Engineer: The target is a bacterial flavin reductase like domain-containing protein.

Target sequence: MKSNKEVSTMNKINISNAPAYTSPNSMTLICTEKPDGSTNLATLAFWAFASTNPGKIMFSLNKGAYSLELLAEKKEVVLAIPGVELTGALIGCGTCSGRDTDKAAKVGLTMQEVEGTNIKAPVPCKLLIHATVAQTMDADDHVVHLCDVKGVYGDEDVNAVFGWKGYAEFAAAQQK

Starting binder: MDKGERLFYELIKIRDDFRDGARASLADAIETGVAKTEGEIAEAKQATHEAIDEVESVVFTYIQNNMFNGF

Here is the predicted structure of the unmutated complex.
């Protein structure tokens, strides 16, 4: 018996479209060390805080990512929350591979030192998290990384860039 | 603009143009009476939603697998 009253407006969607429903989405540049000592950057959106006592973060890398290969060799990362000035870098670092390219030079990034590591980070960033990989978990098309936080650095004056419209657009967020 | 960056924006434009076109076609079907009854309108809305969702999923999947490594 069909009801004349509409009860629900929820539509079934593919999981791949779900990020469009969770905008603004926090964006990162994952910084890792190459064999030659230089820094690789990869645009990464699948990340979260996992614990604050003690500090842990997690992120998920596509199995095709060069960063996954680098992290298999050296379990150290700097997760960077970029400022809105780095919108071009988010796209540029996401559309080429560091395997064949010096991404920082290609996208014209200024890089900064990070305490306690040879890994560099771009400028400007709202937040830098230096961490080491403690565990990984197979997630079919991705590998989840659970990391122990070694250092956290923030700049209150940087306006962070977010992903919008399913990572199709990158812009700052404004709270009302 | 880099070839990879251009392809990214072109794929997003294809996605957005398809969504806008599908929504415009639905609106036209309702306005002109091609979908007239409550049931016909509901079916048209559902078909439009499913088509948009599928195209957006295909574009995202291509970008994730061939361009962005951390999505």
């Amino acid at each position: 018996m069909k009801s004349n009253k509409e009860v629900s407006t929820m539509n079934k969607i593919n999981i791949s479209n779900a990020p469009a429903y969770t905008s603004p989405n926090s964006m990162t540049l994952i910084c890792t060390e190459k064999p030659d000592g230089s820094t690789n950057l990869a645009t990464l959106a699948f990340w979260a805080f996992a614990s604050t006592n003690p500090g842990k973060i997690m992120f998920s890398l596509n199995k095709g990512a060069y960063s996954l290969e680098l992290l298999a060799e050296k379990k150290e990362v700097v997760l960077a929350i970029p400022g809105v000035e780095l919108t071009g870098a988010l796209i540029g670092c996401g559309t080429c591979s560091g395997r064949d390219t010096d991404k920082a030079a290609k996208v014209g990034l200024t890089m900064q030192e990070v305490e306690g590591t040879n890994i560099k980070a771009p400028v400007p960033c709202k937040l830098l998290i230096h961490a080491t990989v403690a565990q990984t978990m197979d997630a079919d098309d991705h590998v989840v990384h659970l990391c122990d936080v070694k250092g956290v650095y923030g700049d209150e004056d940087v306006n962070a860039v977010f992903g919008w419209k399913g990572y199709a657009e990158f812009a700052a967020a404004q709270q009302k | 603009m880099d070839k990879g960056e251009r392809l990214f924006y072109e794929l997003i434009k294809i996605r957005d143009d398809f969504r806008d076109g599908a929504r415009a076609s639905l609106a036209d079907a309702i306005e002109t009476g091609v979908a007239k009854t409550e049931g016909e309108i509901a079916e048209a809305k559902q078909a439009t939603h499913e088509a948009i969702d599928e195209v957006e999923s295909v574009v995202f999947t291509y970008i994730q697998n061939n361009m962005f490594n951390g999505f």

Analyst: All structures and effects here are computed predictions, and real binding may differ.

Engineer: What does D53F, in the binder's second helix, do?

Analyst: It brings a large predicted loss. Asp53 rests against the target's Ile13 and Asn14 and hydrogen-bonds with Asn14 and Asn17. With Phe53, the binder cannot be placed reliably. The bulky ring cannot replace the carboxylate's hydrogen bonds, which probably anchor this helix. The starting binder remains the working design.

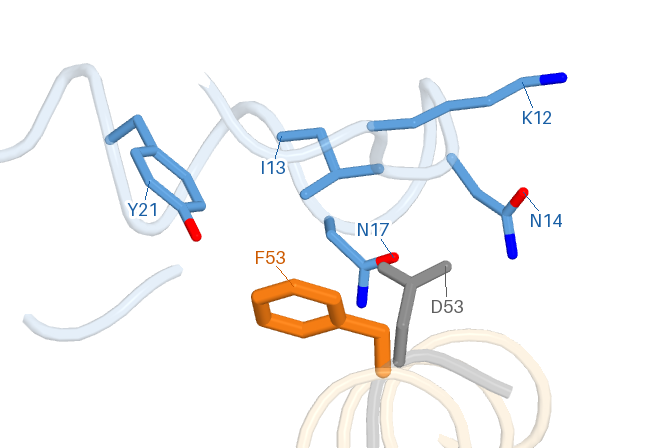
D53F is shown with the old side chain in gray, the new one in orange, and target residues including Ile13, Asn14 and Asn17 in blue. Each close-up shows one of several predicted models, with close polar atoms joined by dashes; a bond that most other predictions lack is treated as absent in the text.

Engineer: How about F8Y+Q64L+M67Q, across both helices?

Analyst: The predicted effect is neutral, so none is kept. Phe8 only grazes the target, whereas Tyr8 leans on its Ile91 and hydrogen-bonds to its Tyr167 backbone. Position 64 trades the target's His142 for Ser16, Phe46 and Tyr167, and Gln67 settles against target Thr95. However, the binder shifts, and its Arg15 and Phe68 lose hydrogen bonds, possibly offsetting the new contacts.

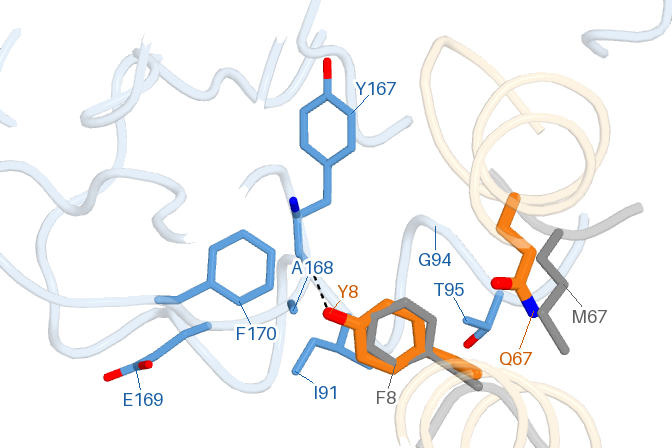
F8Y and M67Q appear with target residues including Ile91, Thr95 and Tyr167.

Engineer: And G4H, early in the first helix?

Analyst: No real change is expected. Glycine and histidine both merely brush the target's Thr95, so the added ring seems to find little to grip. Gly4 stays.

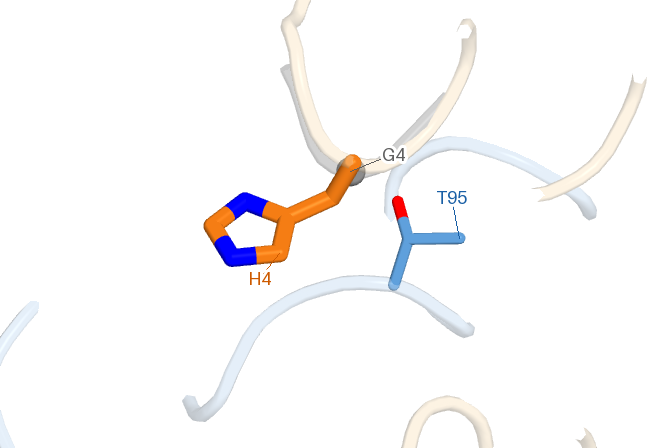
G4H is shown beside target Thr95.

Engineer: What about I63V in the second helix?

Analyst: The prediction is about level. Neither side chain has a steady contact with the target in this design, so trimming a methyl group probably matters little. Ile63 is retained.

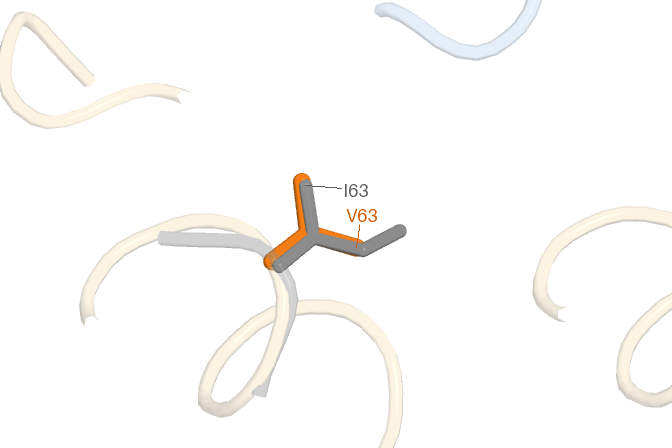
I63V is shown with no target residue close enough to draw.

Engineer: How does F8L fare in the first helix?

Analyst: It is expected to hurt, and is dropped. Phe8 lightly touches the target's Ile91, Tyr167, Phe170 and their neighbors, while the leucine design has no dependable placement. Such light contacts do not fully explain the loss, though an aromatic ring may fill this space better than a branched chain.

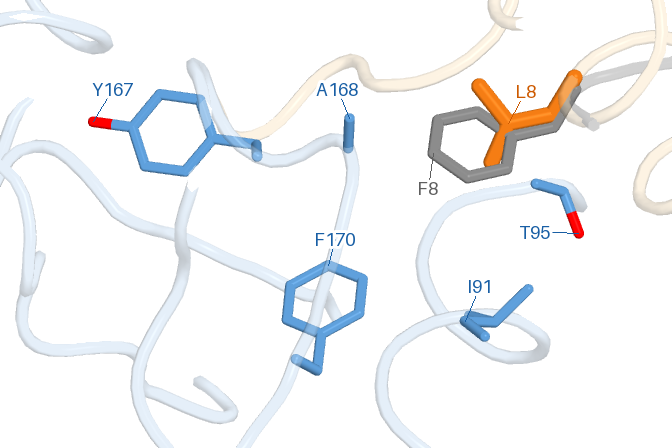
F8L appears among target Ile91, Thr95, Tyr167, Ala168 and Phe170.

Engineer: And next door, Y9W?

Analyst: It makes no appreciable predicted difference. Tyr9 lies against the target's Ile91, and the larger tryptophan also reaches Ala168 and Phe170. Covering more of this hydrophobic patch brings no evident benefit, so Tyr9 stays.

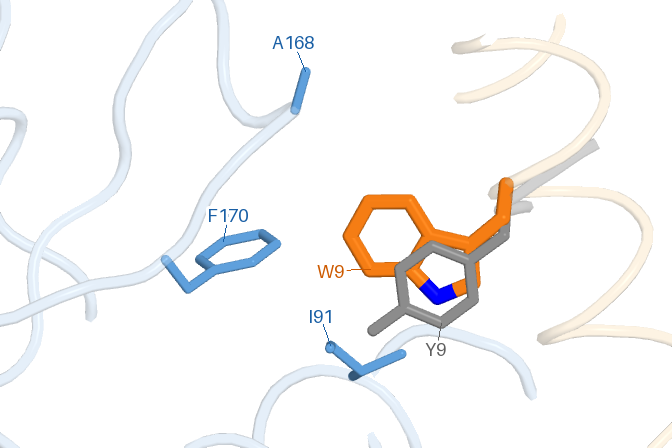
Y9W is shown with target Ile91, Ala168 and Phe170.

Engineer: What happens with G70F, in the binder's tail loop?

Analyst: That is a predicted loss, so Gly70 remains. The glycine's backbone hydrogen-bonds to that of target Ala45, but with phenylalanine the binder's position becomes uncertain. The tail may need glycine's small size or backbone freedom to lie so close to the target.

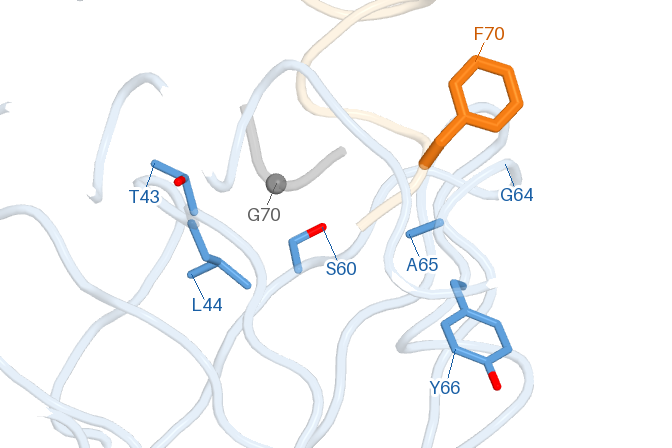
G70F, laid onto the earlier design's pose, appears with target residues including Thr43, Leu44 and Tyr66.

Engineer: What of R15Y, in the first helix?

Analyst: This mutation is expected to hurt and is left out. Arg15 hydrogen-bonds to the backbone of target Lys165, whereas the tyrosine design finds no convincing arrangement. A long, flexible donor can plausibly reach that backbone where a rigid ring cannot.

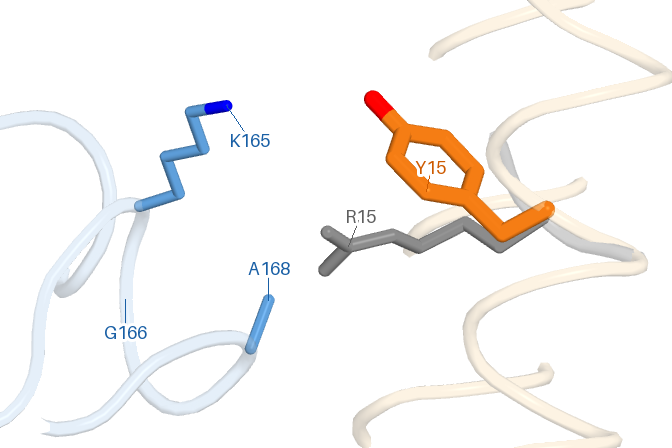
R15Y is shown near target Lys165, Gly166 and Ala168.

Engineer: And E54T, in the second helix?

Analyst: The predicted result is essentially unchanged. Both residues only skim the target's Asn14, suggesting that the charge contributes little. A hydrogen bond appears elsewhere, between binder Asn65 and target Asn62, without apparent advantage. The working design is still the starting sequence.

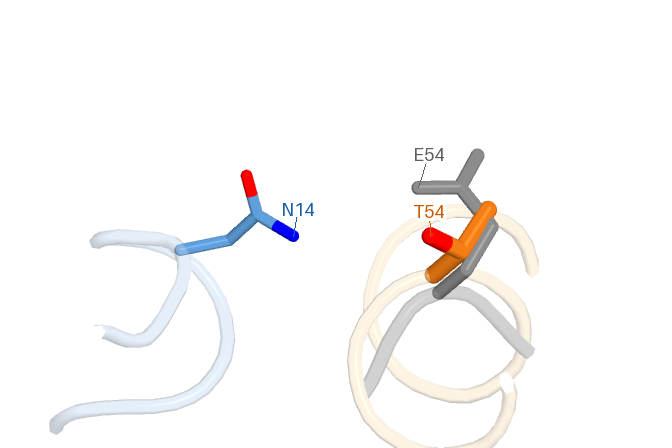
E54T appears beside target Asn14.

Engineer: What does F8Y+N65L+F71Q do, spanning both helices and the tail?

Analyst: It gives a predicted gain and becomes the working design. Tyr8 again meets target Ile91 and bonds to the Tyr167 backbone. Leu65 rests on target Asp141, where Asn65 hardly reached Asn62. Phe71 lay against the target's Ala45 and Tyr167, but Gln71 relocates, hydrogen-bonding to the Gly94 and Cys96 backbones through its amide, and to Gly98 and Lys103 through its own backbone.

The binder also shifts, and its Glu5 and Tyr9 leave target Ile91. This design alone cannot assign credit among the mutations.

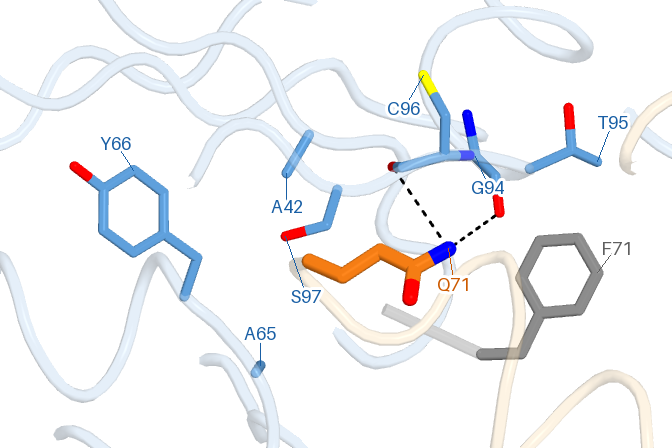
F71Q is shown with the old binder laid onto the new pose, near target residues including Gly94, Cys96 and Ser97.

Engineer: What if Q71F restores the original last residue?

Analyst: A large predicted loss follows. Phe71 returns to the target's Ala45 and Tyr167, also touching Met27, and gives up the hydrogen bonds around Cys96. Binder Ser57, Phe60 and Thr61 lose contacts with target Ser16 as well. This isolates Gln71 as important alongside Tyr8 and Leu65, probably because its amide suits exposed target backbone. It stays.

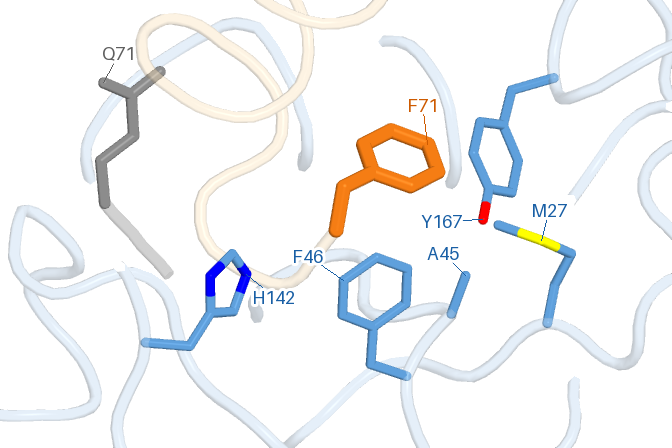
Q71F is shown with the old binder laid onto the new pose, near target residues including Met27, Ala45 and Tyr167.

Engineer: How about F68V, also in the tail?

Analyst: It is expected to help, and joins the working design. Phe68 contacts the target's Thr43, Gly94, Tyr167 and Phe170. Val68 keeps Thr43 and Tyr167, adds Ala45, and moves its backbone hydrogen bond from Gly94 to Ala45. Binder Glu5 and Met67 now press on target Ile91, though binder Asn69 and Gly70 lose backbone bonds. The smaller side chain may let the tail seat more comfortably.

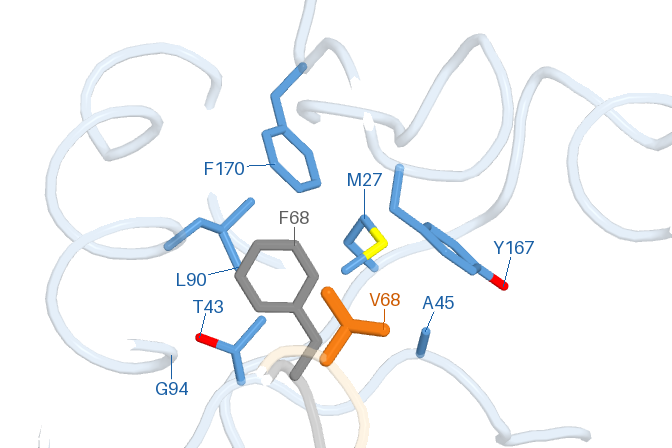
F68V appears with target residues including Thr43, Ala45, Gly94 and Tyr167.

Engineer: And E5D+I63W+L65K, across the helices?

Analyst: The predicted loss is large, and all three are discarded. Beforehand, Glu5 lies on target Ile91, Ile63 grazes target Tyr167, and Leu65 contacts target Asp141 and Asn62. Afterward, no trustworthy placement emerges. Shorter reach at 5, bulk at 63 or charge at 65 could be responsible, but their effects cannot be separated.

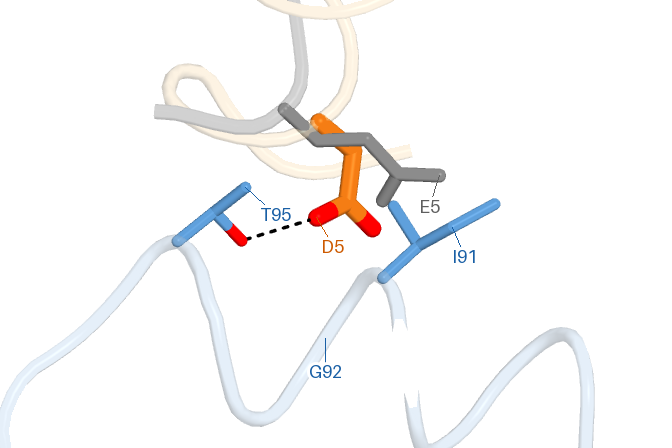
E5D is shown with target Ile91, Gly92 and Thr95.

Engineer: What does F60N do in the second helix?

Analyst: It yields a predicted gain and is carried forward. Phe60 lies across the target's Ser16, Asn17 and Gly166, while Asn60 hydrogen-bonds to Asn17. A small amide likely suits this polar surface better than a hydrophobic ring. Binder Arg15 also regains its bond to target Lys165, although Ser57 and Gln64 each lose a contact with target Ser16.

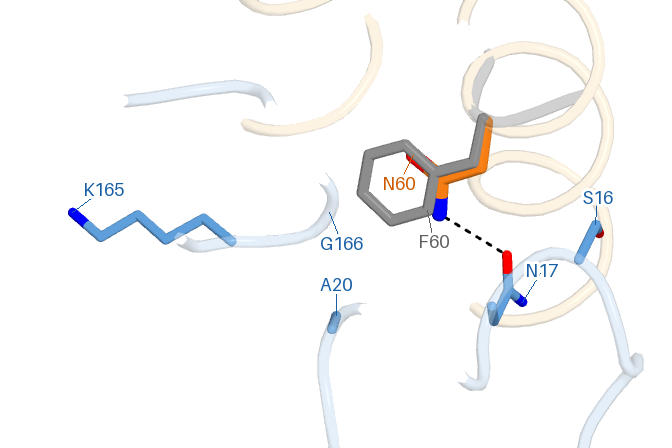
F60N appears with target residues including Ser16, Asn17 and Gly166.

Engineer: And E56Y, one helical turn earlier?

Analyst: It is expected neither to help nor to hurt. Glutamate and tyrosine both scarcely reach the target's Asn17, suggesting a peripheral position. Glu56 stays.

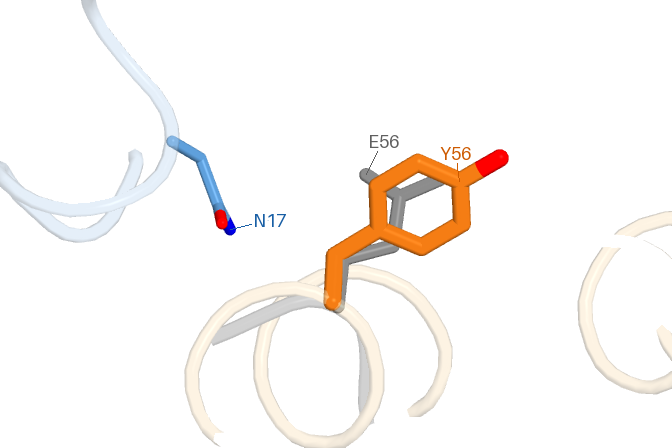
E56Y is shown beside target Asn17.

Engineer: Which design is best overall?

Analyst: The one carrying F8Y+F60N+N65L+F68V+F71Q, a large predicted gain over the start, with a confidently modelled interface.

Final binder: MDKGERLYYELIKIRDDFRDGARASLADAIETGVAKTEGEIAEAKQATHEAIDEVESVVNTYIQLNMVNGQ

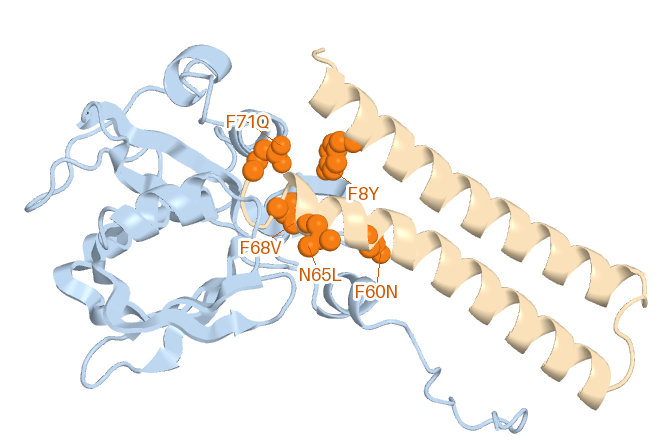
The whole final complex shows the target in pale blue and the binder in pale orange, with side chains that differ from the start as orange spheres.

Engineer: What does this target want from a binder?

Analyst: The predictions favor small hydrogen-bonding side chains facing the target's Asn14, Ser16 and Asn17. The binder's Asp53 and Asn60 have direct support, with Ser57 and Thr61 bonding alongside them.

On the first helix, they favor an aromatic residue at 8, beside target Ile91 and Tyr167, and arginine at 15, reaching the target's Lys165 backbone. In the tail, they favor compact Val68, glycine at 70 and polar Gln71. In the final model, binder residues 68 to 71 all hydrogen-bond to target backbone, with Gln71 now bonding to Tyr66 and resting against Gly94, Cys96 and Ser97.

They disfavor phenylalanine at binder positions 53, 60, 68, 70 and 71, leucine at 8, tyrosine at 15, and the combination E5D+I63W+L65K. Larger side chains tried at 4, 9 and 56 bring no predicted benefit.